Q: The target is a DUF3887 domain-containing protein from Pedobacter: MKRIIVVGLLSFISLTSFGQDKKVDELLNRWRDCFNKQDYKSAYELYTLGYKQKVSEGVVTKQMKEVYNMMGKLKSIKFVSYKDYVYKYTFYSKANHIEGDVSIVVSKDYQLGYLSFDSIGGTDDPPPIAN

The starting binder is a nanobody, numbered sequentially like the target: QVQLQESGGGLVQAGGSLRLSCAASGNIDRGMFMGWYRQAPGKEREFVAGIFRRSTRYADSVKGRFTISRDNAKNTVYLQMNSLKPEDTAVYYCAAVRFSPPLTYWGQGTQVTVSS

Co-folded model of the target and the binder:
Amino acid sequence: MKRIIVVGLLSFISLTSFGQDKKVDELLNRWRDCFNKQDYKSAYELYTLGYKQKVSEGVVTKQMKEVYNMMGKLKSIKFVSYKDYVYKYTFYSKANHIEGDVSIVVSKDYQLGYLSFDSIGGTDDPPPIAN
Amino acid sequence: QVQLQESGGGLVQAGGSLRLSCAASGNIDRGMFMGWYRQAPGKEREFVAGIFRRSTRYADSVKGRFTISRDNAKNTVYLQMNSLKPEDTAVYYCAAVRFSPPLTYWGQGTQVTVSS
């Protein structure tokens, strides 16, 4: 005998797509704004302590600069899904073409545990960084 | 592990064209940014062109003359260089950049020399 208990989930669906979290959207938008302004130090401060203990500010700053050189500014970012603790977005860089995916892992206090471009979930994808 | 090998460099007269190739050994996944940098004698290495999926970007000095493209089936990135000028003379380096984990791979470089 199957019981379907629907408690509390419906109260939040009316504001966002299923699995979308507005605070996670805001976190990613803050990261994008820092990236687009080339304020890599401020972008680094959005990450968890655990991430910062593994990856230095200098390393992240260098990688952000190299990616900015190759990609330029990130344009609009649109939520796609939340699955297996990963929030996935698409980003558009020119003329609203689909340019790629951004995947993030977010801590309970809304800090970045991981951010990657088009690399989560495939055979060549790196594992997400825990907490 | 990714290894990059550039080819297609050489001597060309001003106004001429060259096509550089960058063959990758190993898997280049969807999360890799690919690009070209160049370094002239006595100067710092500078960005020339980049590609990520269908998005391309160019340094101002090469816009309209250079075109970057990618053939995923051949695991190769190209730089078509038209209307070459003596100031384009440099060693051209292919780069592959992954944002997370933060990894950068460089080729050994190929010399491009543009004579007047």

Where do they meet?

A: The nanobody's CDR3 lies against the target's helical stretch from V59 to M71 and the strand from Y114 to F117. Binder F33 and F47 also touch that helical stretch, while CDR2 reaches its end and target F91. All structures and binding outcomes here are computer predictions, not measurements.

Q: What is the expected outcome of the nanobody mutation D29G?

A: Probably diminished binding. In CDR1, D29 rests against target D124, while glycine makes no lasting contact. Removing a like-charge pairing sounds helpful, but the lost packing or a looser loop may cost more.

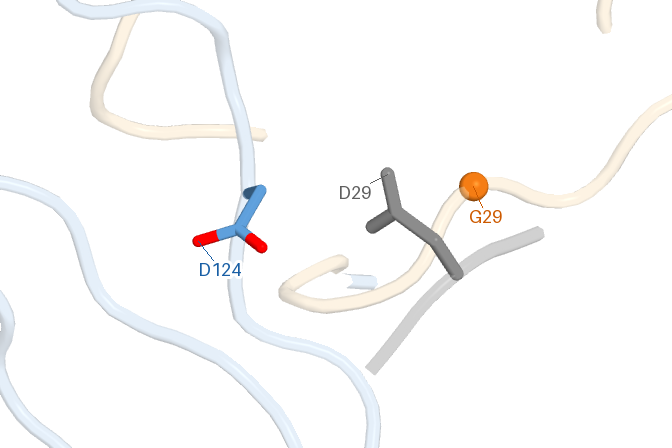
D29G near target D124, with the old side chain gray, the new one orange and target residues blue. Each close-up shows one of several predicted models, with close polar atoms joined by dashes; some don't hold up in repeat predictions, and the text doesn't count them.

Q: Is P102S likely to harm binding?

A: Yes, likely very harmful. This CDR3 proline sits on target V59 and Q63, and with serine no reliable binding arrangement emerges. The ring may supply both a nonpolar surface and a fixed loop shape.

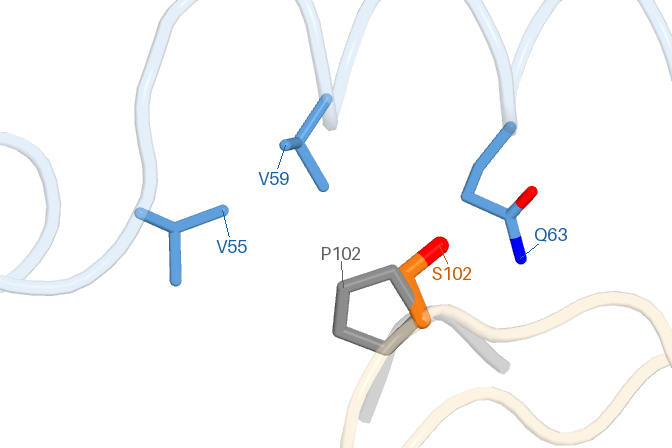
P102S overlaid on the earlier pose, with target V55, V59 and Q63.

Q: Does R53Y retain, exceed or fall short of the starting design's binding?

A: It is predicted to fall far short. R53, in CDR2, only grazes target E99, G100, D101 and D118, and the tyrosine variant cannot be placed with confidence. A rigid ring may fit poorly beside this acidic patch.

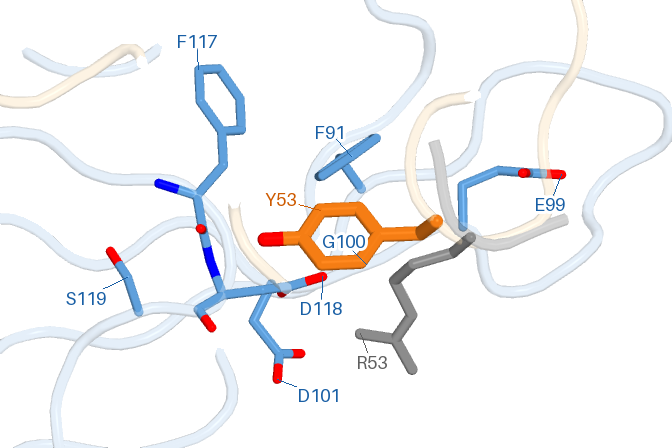
R53Y overlaid on the earlier pose, with target E99, G100, D101 and D118.

Q: Does the nanobody attach better after N27D+D29V?

A: No, much less well in the prediction. CDR1 position 27 has no stable contact before or after, and valine at 29 loses target D124, as glycine does. That loss may contribute, but the contacts do not explain so large a drop.

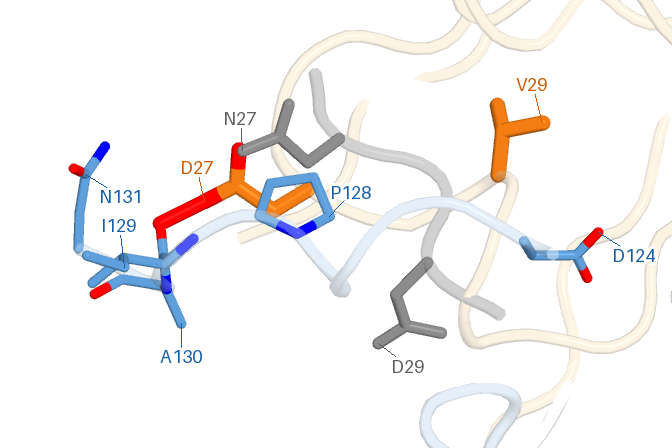
N27D+D29V with target D124 and P128 through N131.

Q: How would you categorise P102L?

A: Strongly affinity-reducing, as modelled. Proline's fit against target V59 and Q63 gives way to an uncertain pose. Since nonpolar leucine fares poorly alongside polar serine, proline's shape and backbone constraint probably matter more than hydrophobicity alone.

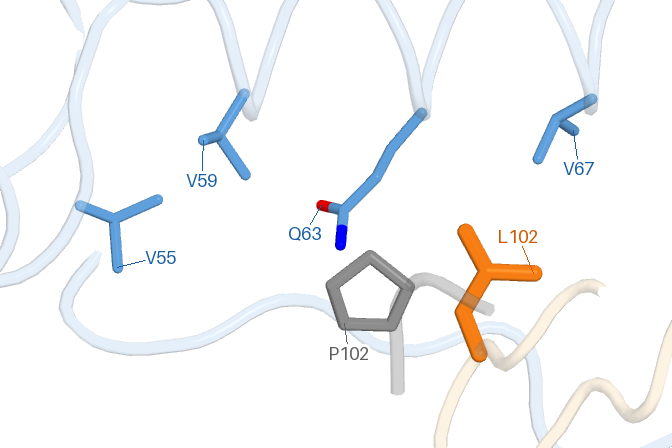
P102L with target V55, V59, Q63 and V67.

Q: Would F33W+P101F outcompete the best design so far?

A: No, it is predicted to lose badly. CDR1's F33 nestles among target V67, M70, M71 and F117, while CDR3's P101 just brushes target Y114. The variant has no dependable pose. Tryptophan could crowd the hydrophobic patch, or losing proline could reshape CDR3; this trial cannot separate them.

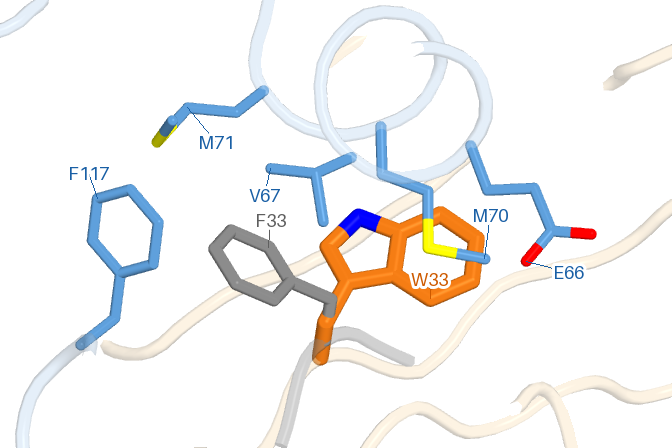
F33W overlaid on the earlier pose, with target V67, M70, M71 and F117.

Q: What should we expect from F52D+R57H?

A: Probably greatly diminished binding. In CDR2, F52 leans on target F91, and R57 hydrogen-bonds to the backbone of target Y68 and N69 while lying along N69 through G72. No convincing pose remains. Putting a charge against an aromatic ring could be costly, but so could losing arginine's bonds.

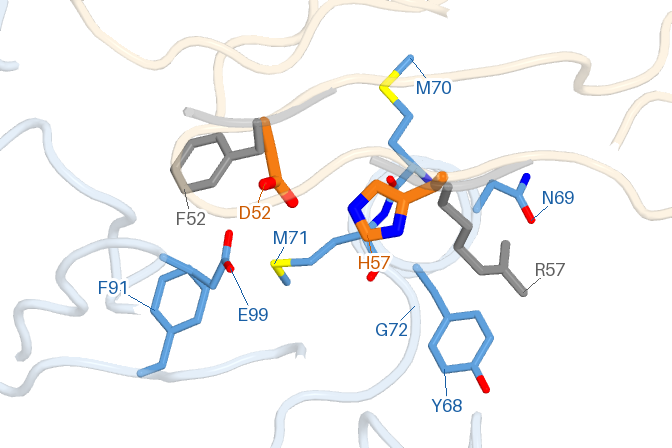
F52D+R57H overlaid on the earlier pose, with target Y68 through G72 and F91.

Q: Is R53G likely to be harmful?

A: No, likely beneficial, and it becomes the best design so far. The binder shifts, so glycine skims target S119 and G121 through T123 instead of the acidic patch. Binder R30 gains backbone hydrogen bonds with target S119 and binder F52 packs against that serine, though R57 loses its bond to target Y68. Given tyrosine's result, removing bulk plausibly lets CDR2 settle against this loop.

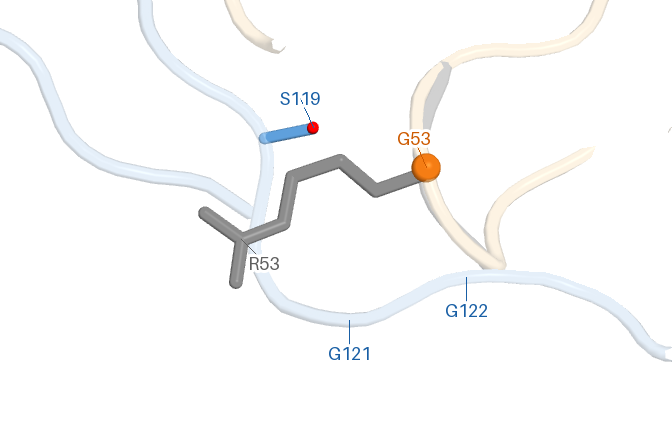
R53G with target S119, G121 and G122, the old binder overlaid on the new pose.

Q: How does adding R57G compare with the R53G design?

A: Its predicted binding falls far short. Arginine bonds to target N69's backbone and lies on M70, M71 and G72; glycine merely grazes N96 through I98. The pose moves, separating binder R30 from target S119 and binder F33 from target V67. A side chain here seems to help hold the arrangement.

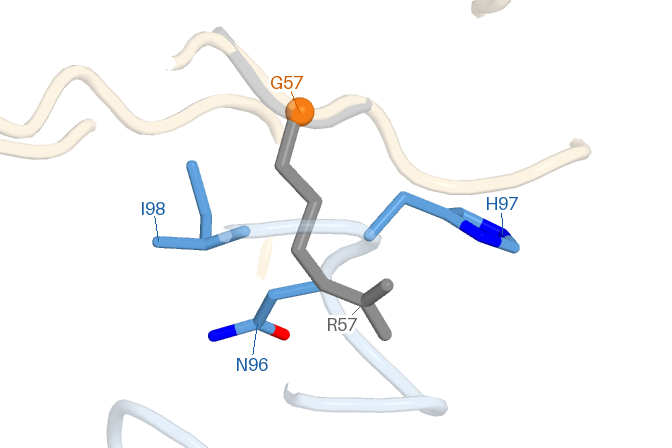
R57G with target N96, H97 and I98, the old binder overlaid on the new pose.

Q: Does F52Y+P101L attach better than the best design so far?

A: No, it is expected to attach far less well. F52 now fits against target F91, F117, D118 and S119, while P101 has no persistent contact. The variant's placement is unreliable. An added hydroxyl may not fit, or CDR3 may need its proline.

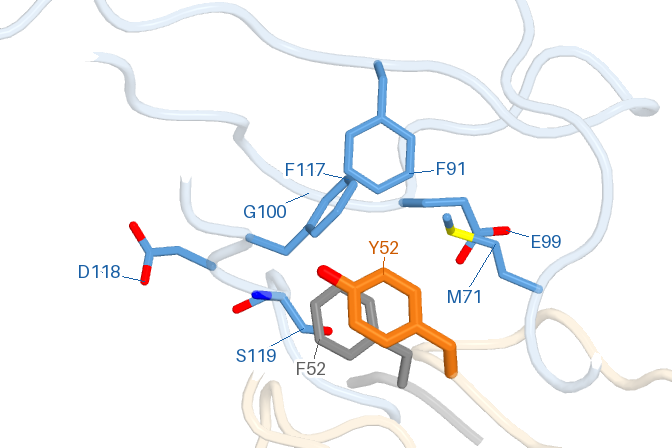
F52Y with target F91, F117, D118 and S119.

Q: Which category fits T56Y+R57S?

A: Roughly affinity-neutral in the prediction, so it is not kept. CDR2's T56 only brushes target N96, whereas tyrosine bonds to target D125's backbone and lies on P126 through P128. Serine trades arginine's N69 bond and packing for a bond to target M70's backbone, and framework N72 gains one to target D124. Gains and losses may cancel.

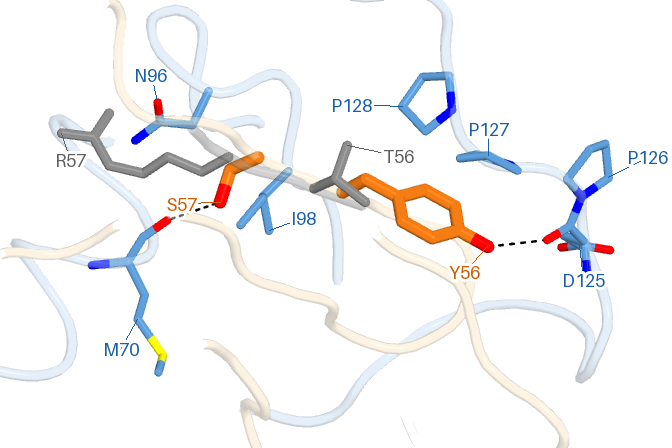
T56Y+R57S with target M70, N96 and D125 through P128.

Q: Would G53Y+S100E outcompete the R53G design?

A: No, it would plausibly lose by a wide margin. Tyrosine presses on target G121 and G122, which glycine only skims. CDR3's S100 bonds to target L115's backbone and touches S116; glutamate gives up both and grazes the like-charged D118. The binder shifts, gaining packing through F52 and R54 but losing its bonds to target S119 and its contact with V67. Either mutation could be responsible.

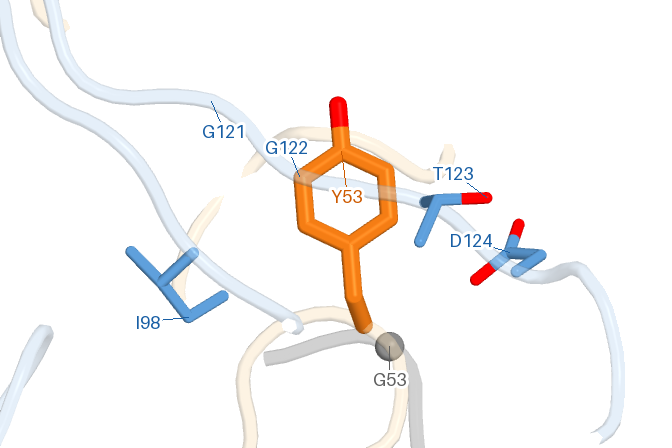
G53Y with target G121 through D124, the old binder overlaid on the new pose.

Q: What is the expected effect of F99E?

A: Probably much weaker binding. CDR3's F99 is surrounded by target W31, Q63, M64, V67, L115 and F117, and glutamate keeps only F117. This largely hydrophobic pocket presumably suits a ring far better than a charge.

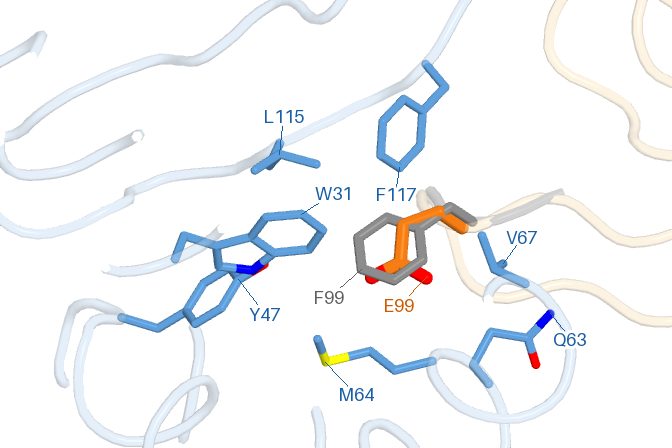
F99E with target W31, Q63, M64, V67, L115 and F117.

Q: Is R57N likely to hurt?

A: No, likely beneficial, and it joins R53G in the best design so far. Asparagine keeps the bond to target N69's backbone and the packing on M70 and M71, gives up G72, and adds a hydrogen bond to K94. A neutral amide may sit better near that lysine than arginine does, while supplying the bonding side chain glycine lacks.

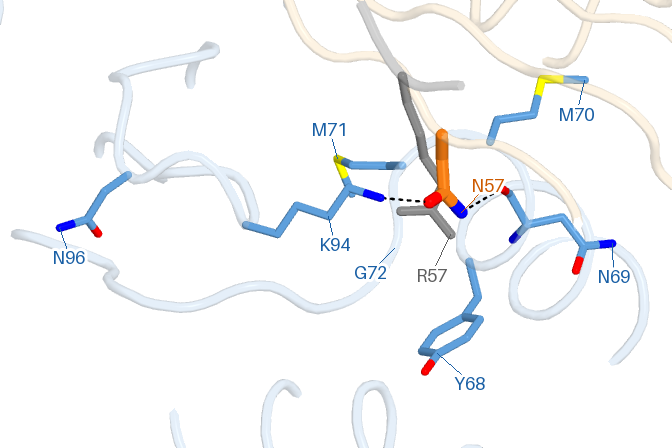
R57N with target N69, M70, M71 and K94.

Q: Does F33Y match the binding of R53G+R57N?

A: It is predicted to fall far short. Tyrosine touches the same target residues, V67, M70, M71 and F117. Binder S55 gains a bond to target E99, but binder R98 and L103 lose their backbone bonds to target Q63. The hydroxyl may sit poorly in this nonpolar patch and nudge CDR3.

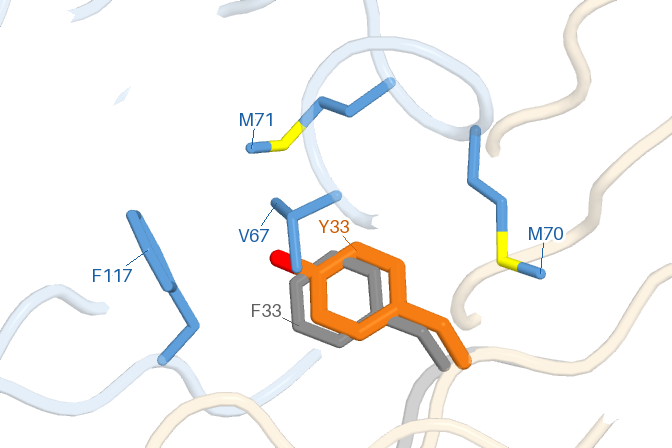
F33Y with target V67, M70, M71 and F117.

Q: Does the nanobody attach better with M32F+G50L?

A: Yes, better in the prediction, and both are kept. CDR1 position 32 has no steady contact either way. In CDR2, G50 hardly reaches target M70, while leucine packs against M70 and M71. Binder Y37 also gains M70, and binder R54 forms a salt bridge with target E99 and a backbone bond with I120. Binder F47 and N57 lose target N69, and N57 stops packing on M70. Leucine plausibly fills a hydrophobic gap, though M32F may contribute indirectly.

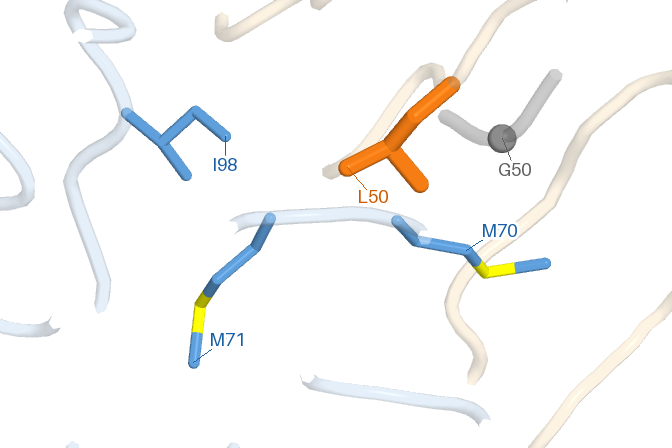
G50L with target M70, M71 and I98.

Q: Which design is best overall?

A: M32F+G50L+R53G+R57N, predicted to bind far better than the start, with a confidently modelled interface: QVQLQESGGGLVQAGGSLRLSCAASGNIDRGFFMGWYRQAPGKEREFVALIFGRSTNYADSVKGRFTISRDNAKNTVYLQMNSLKPEDTAVYYCAAVRFSPPLTYWGQGTQVTVSS

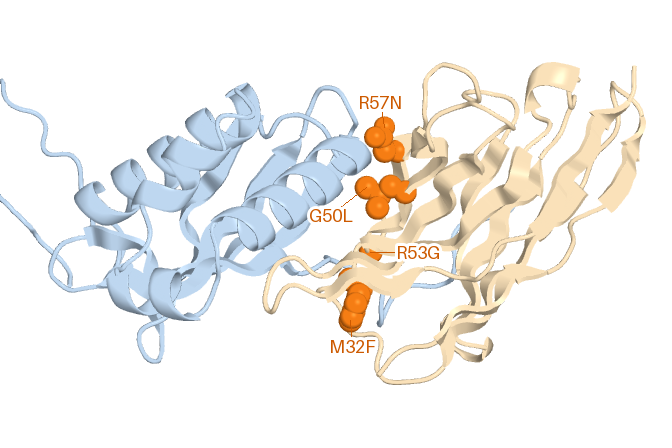
The final complex, with the target pale blue, the binder pale orange and the changed side chains as orange spheres.

Q: What does this target want from a binder?

A: The predictions favor a closely fitted hydrophobic core. Binder F99 fills the pocket by target W31, M64 and L115, while binder F33, Y37, F47 and L50 gather around target M70. Binder F52 covers target F91 and F117, and binder P102 rests on target V59 and Q63.

Around that core, they favor hydrogen bonds from the binder's CDR3 to target Q63 and L115, from its R30 to target S119, and from its R54 to target I120, plus R54's salt bridge with target E99. Glycine suits binder position 53, and a compact polar side chain suits 57, where asparagine ends up bonded to target M70's backbone.

In the binder, they disfavor a charge at 99, a hydroxyl on the ring at 33, tyrosine at 53, glycine at 29 or 57, and serine or leucine at 102. Changes at 52, 100 and 101 fare poorly only in combinations, so their individual costs remain uncertain.